# Substitutions in an antibody Fv against PhnA

A lysine on a loop of the target stood out at this site, held between aspartates from the starting antibody's heavy chain. The target was alkylphosphonate utilization operon protein PhnA, from Streptococcaceae. All structures and binding effects here were computed rather than measured, and may be mistaken.

Target sequence: MTLPKCPHCGSEFTYELSDTTFGCSECGNDFTQADIDNASDKFVVLDSVGTELADGDDVIIVQDLPVKGMPKPIKKGTKAKNIRINENGKNGHFIDAKIDGFGAIGLKGSVVKKG

Starting Fv: VH: EVQLVESGGGLVQPGGSLRLSCAASGFTFSDYDMNWVRQAPGKGLEWVGEIDAKSIVITTHYAESVKGRFTISRDDSKNSLYLQMNSLKTEDTAVYYCARYDYGKGSRSHYGFSLDPWGQGTTVTVSS VL: DIVMTQTPLSLSVTPGQPASISCKSSQSFPPRAARLGINWVLQKPGQSPQRLIYELSKSASGVPDRFSGSGSGTDFTLKISRVEAEDVGVYYCMQQLLPYTFGQGTKLEIK

This is the structural model for those sequences.
């Protein structure tokens, strides 16, 4: 059975501490299968401060966002409720939001904050 | 082969303006976020700003030290990135690099795989 | 802005010996943000910066196995298991929550 790579540093030099816990000899962190699953290559969308986003979350726009073809930008502080994560979003725009006055808009995590 | 070539550097007086260009080749320029990073003489790297890949939401980001004075733009038809620098200060003296944000297909957020590649740099000197 | 603080700022190493560079952030990163957004950049003498380590611990193309990155929270480390003459240059850690910030750099020299 191959020991898992460390989810914190990626080192192959890991060892079992118990049936459910592993140690990393490189960075010294202990980790579990849950930590490995969280660090896997599964699709994840982060907000502007590194917080994970999920379907149904509310977000706040953290900067004015000019929109092509619109007379006004989406203003900093605008709230978007009940977002949907769209893995097929172009160029990192993985957040489908409905914003009053703008309709359905795809957003990057870098311009939102969970909340 | 992916290449980035900066140009437009030179000597300029404080309060002046200068426009830098970065010519890109070897990749689909419109799909990638593009960055400017500078390095003052004998100093470390300082991120200047980013312009996101083509979208109906126009997104740029700037370091606080350059907000209001610098403007990043792109012309996807010319595979070119630009940095318009206004109200230049002596502190803006640096080598300016353009760098591609290697966002890669399947990227999962505003994070990509880091800046790669970097250009060779163009030198801006702001001096009286 | 997140401040990235490198130690040491200068490092002189005998060839064949290991080297370790620390990068400490002013704010803790959640595990996924650290894994996805922490990288290391190398600038060799007279050259442009180049990607060395990305996504915390993944080596860029052409980077020897003797380089490894690790860390979590506020503490990140670049290790070189056996320093070679070609490793001279300045090493920067970088974080990718906007605004992006670099450490001050660590100059590696050969004794």
């Amino acid at each position: 059975m191959t020991l898992p790579k460390c989810p914190h540093c990626g080192s192959e030099f890991t060892y079992e501490l118990s049936d459910t816990t592993f140690g990393c000899s490189e960075c010294g962190n202990d980790f579990t299968q849950a930590d490995i699953d969280n660090a896997s290559d599964k699709f994840v969308v982060l907000d502007s401060v590194g917080t994970e986003l999920a379907d149904g979350d509310d977000v706040i726009i953290v900067q004015d966002l000019p929109v092509k073809g619109m007379p006004k930008p989406i203003k900093k502080g605008t709230k978007a409720k009940n977002i949907r994560i769209n893995e097929n979003g172009k160029n990192g725009h993985f957040i489908d939001a409905k914003i009053d006055g703008f309709g359905a808009i795809g957003l990057k995590g870098s311009v939102v904050k969970k909340g | 082969e992916v290449q980035l070539v900066e140009s437009g550097g030179g000597l300029v007086q404080p309060g002046g303006s200068l426009r830098l260009s970065c010519a890109a080749s070897g990749f689909t320029f419109s799909d990638y976020d593009m960055n400017w990073v500078r390095q003052a003489p004998g100093k470390g790297l300082e991120w200047v700003g980013e312009i996101d890949a083509k979208s109906i939401v126009i997104t740029t980001h700037y370091a606080e030290s350059v907000k209001g004075r610098f403007t990043i733009s792109r012309d996807d038809s010319k595979n070119s990135l630009y940095l318009q620098m206004n109200s230049l200060k002596t502190e803006d003296t640096a080598v300016y690099y353009c760098a591609r944000y290697d966002y890669g297909k399947g990227s999962r957020s505003h994070y990509g795989f880091s800046l790669d590649p970097w250009g060779q740099g163009t030198t801006v000197t702001v001096s009286s | 802005d997140i401040v990235m603080t490198q130690t040491p700022l200068s490092l002189s190493v005998t060839p064949g010996q290991p080297a370790s560079i620390s990068c400490k952030s002013s704010q803790s990163f959640p595990p996924r943000a650290a894994r996805l957004g922490i990288n290391w950049v190398l600038q060799k003498p007279g050259q442009s910066p180049q990607r060395l380590i990305y996504e915390l611990s993944k080596s860029a193309s052409g980077v020897p196995d003797r380089f490894s990155g690790s860390g979590s929270g506020t503490d990140f480390t670049l290790k070189i298991s056996r320093v070679e003459a070609e490793d001279v240059g300045v090493y920067y850690c970088m974080q990718q929550l906007l605004p992006y910030t670099f450490g001050q750099g660590t100059k590696l020299e050969i004794k």

Numbering runs sequentially along each chain. The lysine was target K108, and its partners were heavy D33 and D52. Each variant was compared with the reference, meaning the best design up to that point.

## Light L97→V

Light L97, in CDR-L3, rested against target V49. With valine there, predicted binding was greatly diminished. The variant could not be placed on the target with confidence, leaving no new contacts to inspect. Possibly the shorter, β-branched side chain could not reach V49. Leucine stayed.

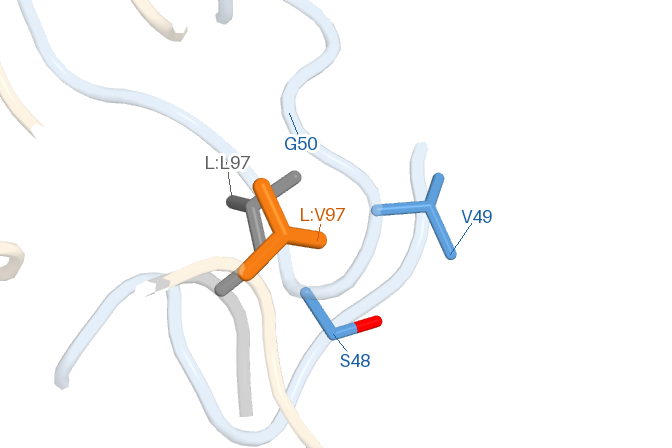
Light L97→V near target S48, V49 and G50, with the old side chain gray, the new one orange and target residues blue. Dashes in these pictures mark polar contacts in a single prediction; the text goes by what most predictions agree on, which may be fewer bonds.

## Light R32→H

Light R32, in CDR-L1, touched target L46 and formed a salt bridge with E52, while lying close to the positive K42. Introduced into this binder, histidine was a predicted improvement, and the variant became the reference.

H32 lay against target V44 and L46. Elsewhere, heavy R108 met target D41 and light K58 formed a salt bridge with it, while heavy K54 lost its backbone hydrogen bond to target N91. A compact, mostly neutral ring may have suited this hydrophobic patch better than a long arginine reaching toward K42.

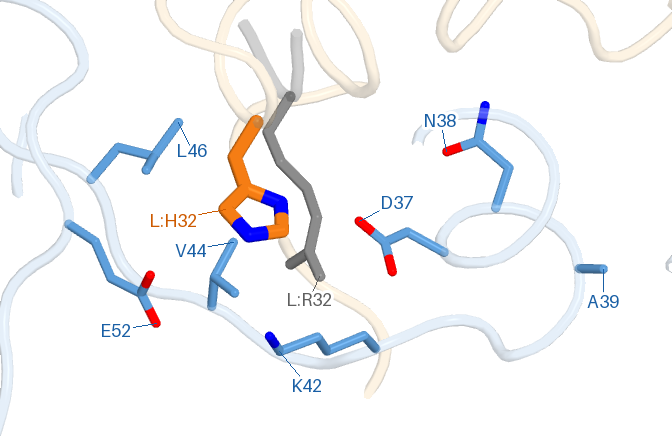
Light R32→H with target residues including K42, V44, L46 and E52.

## Light S57→L

Light S57, in CDR-L2, had no lasting contact with the target. Swapped into the reference, leucine did not appreciably alter modelled binding and was not kept. It found no partner either. The pose shifted, bringing light L36 onto target V44 and L46 while heavy R108 and light K58 left target D41, perhaps an even trade.

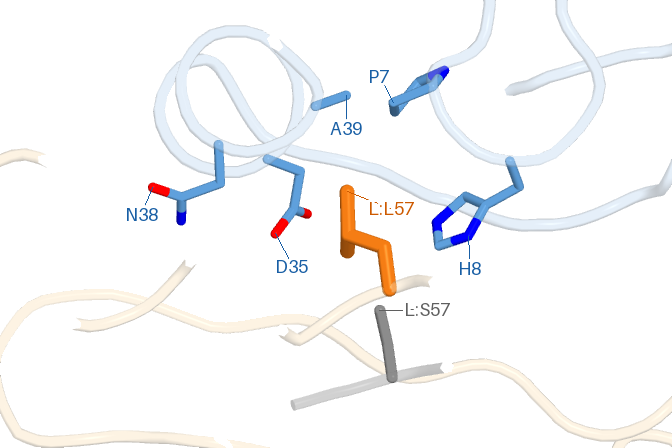
Light S57→L with target P7, H8, D35, N38 and A39.

## Heavy V57→L

Heavy V57, in CDR-H2, sat against target L65. In the leucine mutant, predicted binding was preserved. The longer side chain reached target I105 as well as L65, but valine apparently covered this hydrophobic spot well enough, and it stayed.

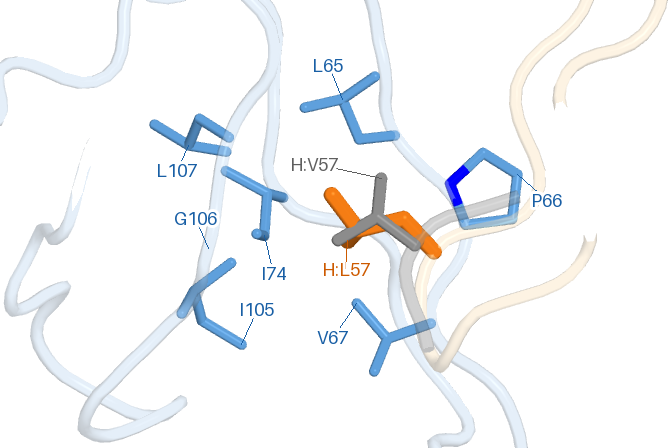
Heavy V57→L among target residues including L65, I105 and L107.

## Heavy Y111→E

Heavy Y111, in CDR-H3, leaned on target L46. Glutamate here was a setback for computed binding and was dropped.

E111 made no stable contact, and the pose moved. Heavy Y103 gained target K108 and light L36 gained V44 and L46, but light H32 lost L46, heavy R108 lost D41, and heavy H61 lost its hydrogen bond to Q63. A carboxylate was probably a poor replacement for an aromatic ring beside a leucine.

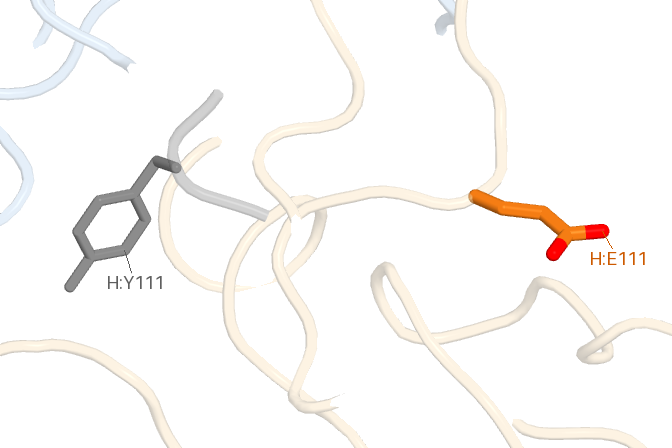
Heavy Y111→E, with the old binder laid onto the new pose and no target residue near enough to draw.

## Heavy H110→L

Heavy H110, also in CDR-H3, only grazed target G92 and F94 in the reference. Changing it to leucine left expected binding about where it was. Leucine settled against target F43, plausibly exchanging one modest contact for another, and was not carried forward.

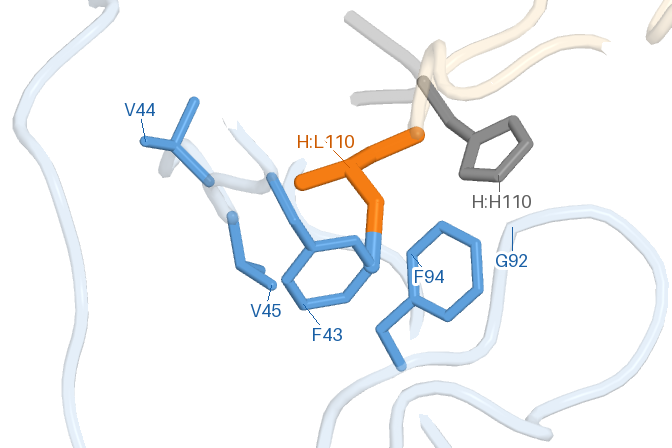
Heavy H110→L with target F43, V44, V45, G92 and F94.

## Light H32→K

Light H32 covered target V44 and L46. With lysine in its place, predicted binding held level, so histidine remained.

K32 touched V44 and restored the salt bridge to target E52, while light K58 lost its own to D41. Heavy F27 also met target C27, and heavy D102 hydrogen-bonded to target H8. Since lysine matched histidine, positive charge alone seems unlikely to explain arginine's poorer showing. The reach or bulk of its guanidinium group may have mattered more.

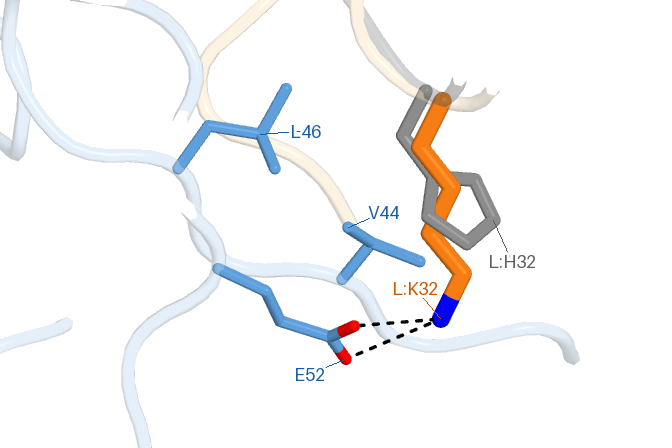
Light H32→K with target V44, L46 and E52, the old binder overlaid on the new pose.

## Heavy A53→Q

Heavy A53, in CDR-H2, touched target N91. Glutamine was a neutral substitution for modelled binding and was not adopted. It hydrogen-bonded to target N91, H93 and the backbone of K90. Those bonds may only have repaid the cost of stripping water from a flexible side chain and fixing it in place.

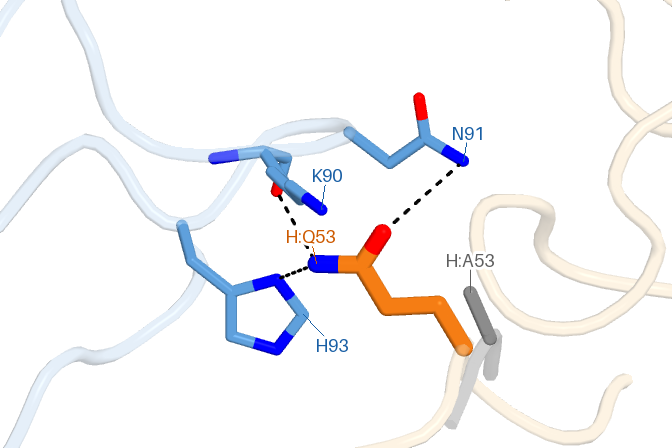
Heavy A53→Q with target K90, N91 and H93.

## Heavy D52→A

Heavy D52, in CDR-H2, formed a salt bridge with target K108. Swapped into the reference, alanine boosted predicted binding and was carried forward.

A52 lay against K108, which still had heavy D33 as its charge partner. Heavy K54 regained its backbone hydrogen bond to target N91 and heavy S55 came against H93, though heavy R108 lost D41. The second carboxylate may have cost more to bury than it returned, and removing it perhaps let the loop sit closer.

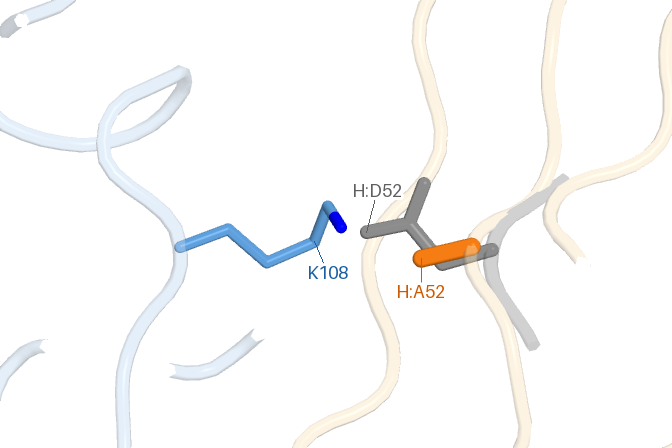
Heavy D52→A beside target K108.

## Light G37→I

Light G37, in CDR-L1, made no consistent contact with the target. In the isoleucine mutant, computed binding was diminished, and glycine stayed.

I37 reached target L46, but the pose shifted. Heavy Y111 came off L46 and light H32 came off both V44 and L46, while light L97 picked up G50. The added bulk seems to have displaced residues that already served this patch.

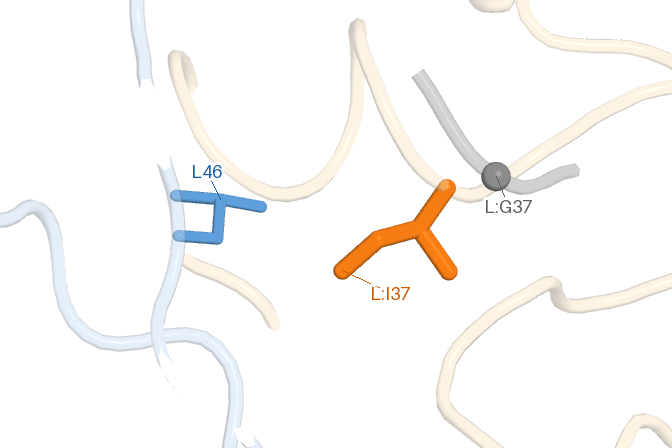
Light G37→I beside target L46.

## Heavy G106→R

Heavy G106, in CDR-H3, had no regular partner on the target. Introducing arginine was predicted to be neutral, and the reference stood. Arginine did not engage the target either. Heavy Y111 lost its contact with target L46, and the contacts do not explain why that carried no clear cost.

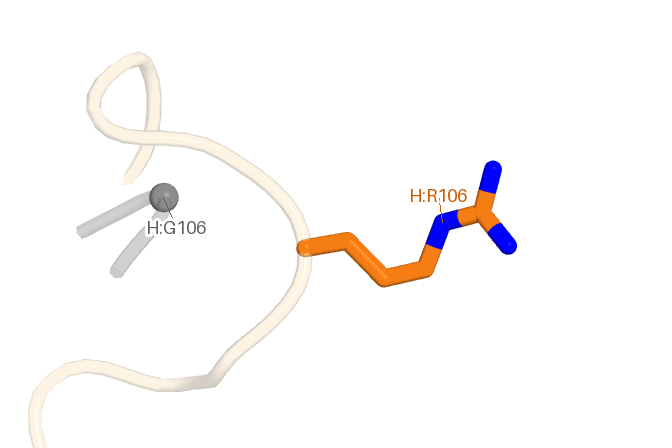
Heavy G106→R, with the old binder superposed on the new pose and no target residue in drawing range.

## Light L98→H

Light L98, in CDR-L3, just brushed target S110. Exchanging it for histidine strengthened modelled binding, making this the new reference. H98 made fuller contact with S110, with no changes elsewhere. A polar ring was probably a better neighbour for the serine hydroxyl than leucine's methyl groups, although no hydrogen bond appeared.

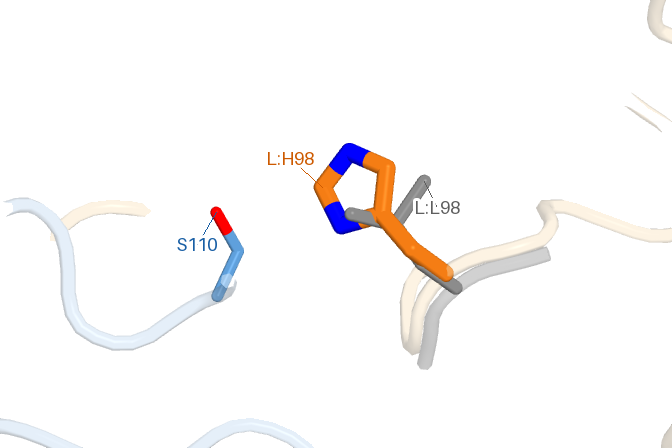
Light L98→H beside target S110.

## Heavy A53→T

Heavy A53 still rested on target N91. With threonine there, predicted binding fell, so alanine was retained.

T53 kept the N91 contact, but the pose changed: heavy I58 lost its packing against target K68, and heavy Y103 gained a hydrogen bond to K108. The larger glutamine had been tolerated, albeit in an earlier reference, so branching next to the backbone is a likelier cause than size.

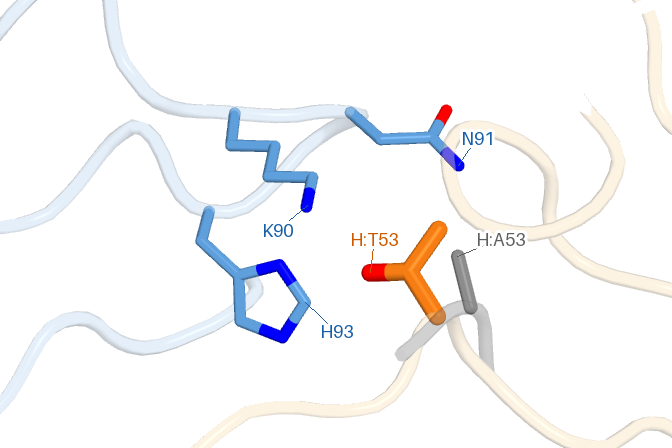
Heavy A53→T with target K90, N91 and H93.

## Heavy I56→L

Heavy I56, in CDR-H2, shared a main-chain hydrogen bond with target K68. Leucine was a neutral change for computed binding and was set aside. The bond persisted, as one would expect between backbone atoms, although heavy I58 no longer lay against K68.

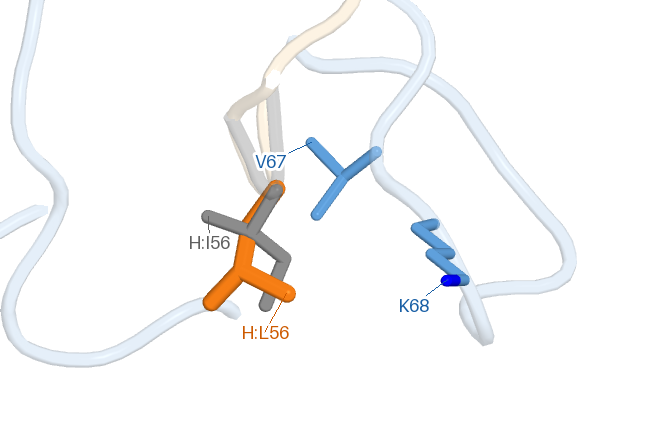
Heavy I56→L with target V67 and K68, the old binder laid onto the new pose.

## Heavy I58→D

Heavy I58, in CDR-H2, bonded backbone to backbone with target P66 and rested against P66 and K68. Placed in the reference, aspartate made little difference to predicted binding and was not kept.

D58 preserved the P66 interactions and formed a salt bridge with K68, while heavy S55 gained a hydrogen bond to target H93. These polar gains may have roughly balanced the lost hydrophobic contact.

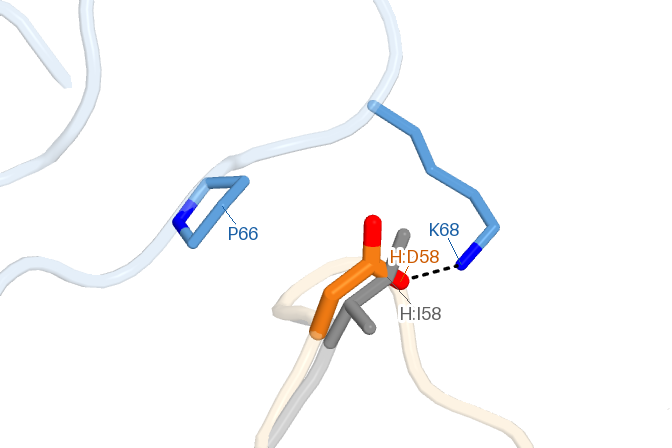
Heavy I58→D with target P66 and K68, the old binder overlaid on the new pose.

## Heavy I56→D

Heavy I56 held target K68 through the main chain. In the aspartate mutant, expected binding was preserved, and isoleucine stayed. The backbone bond survived again. With isoleucine, leucine and aspartate ranking alike, the side chain probably contributed little here.

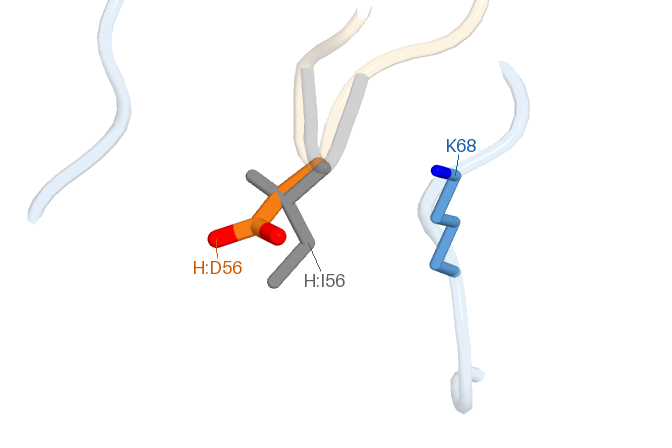
Heavy I56→D with target K68, the old binder superposed on the new pose.

## Light S57→T

Light S57 still lacked a steady target partner. Threonine was neutral for modelled binding and was not adopted. Like leucine before it, it formed no lasting contact, suggesting that this position lay outside the working interface. Heavy Y103 gained a hydrogen bond to target K108, to no evident benefit.

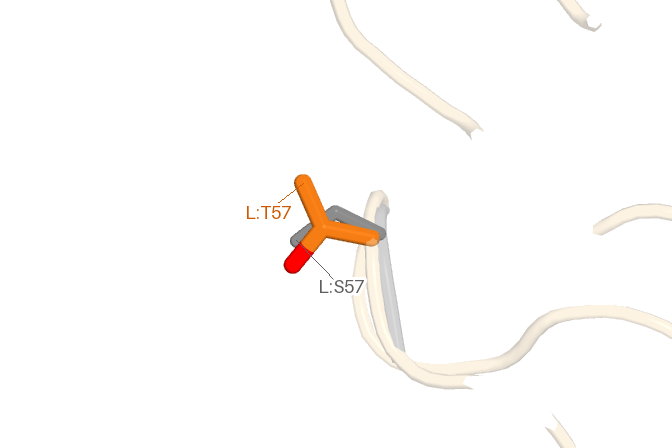
Light S57→T, with the old binder laid onto the new pose and no target residue close enough to show.

## The resulting Fv

The best design overall was light R32→H + heavy D52→A + light L98→H. Its predicted binding ranked far above that of the starting Fv, and its interface was modelled with confidence.

Final Fv: VH: EVQLVESGGGLVQPGGSLRLSCAASGFTFSDYDMNWVRQAPGKGLEWVGEIAAKSIVITTHYAESVKGRFTISRDDSKNSLYLQMNSLKTEDTAVYYCARYDYGKGSRSHYGFSLDPWGQGTTVTVSS VL: DIVMTQTPLSLSVTPGQPASISCKSSQSFPPHAARLGINWVLQKPGQSPQRLIYELSKSASGVPDRFSGSGSGTDFTLKISRVEAEDVGVYYCMQQLHPYTFGQGTKLEIK

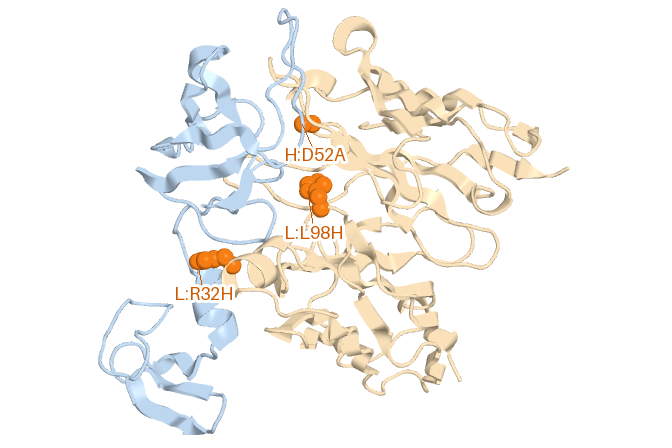
The whole final complex, with the target pale blue, the binder pale orange and side chains that differ from the start as orange spheres.

## What this target wanted from a binder

The predictions favored hydrophobic or aromatic cover for target V44, L46 and V49, supplied by light H32, L36 and L97 and heavy Y111. Shortening light L97 to valine was especially costly. Glutamate at heavy 111 and isoleucine in place of light G37 were also disfavored. At light 32, histidine or lysine was preferable to arginine.

Around target K108, the models preferred a single acidic partner, heavy D33, with a small nonpolar residue at heavy 52. Next to target S110, they preferred histidine over leucine at light 98. Heavy 53, facing target N91, accepted alanine or glutamine, while β-branched threonine was one to avoid.

Along target L65 to K68, CDR-H2 held on through the backbones of heavy 56 and 58, where even aspartate was tolerated, with valine or leucine between them. Extra contacts alone often brought no predicted gain, and bulk that pushed other residues off V44 and L46 came with a predicted loss.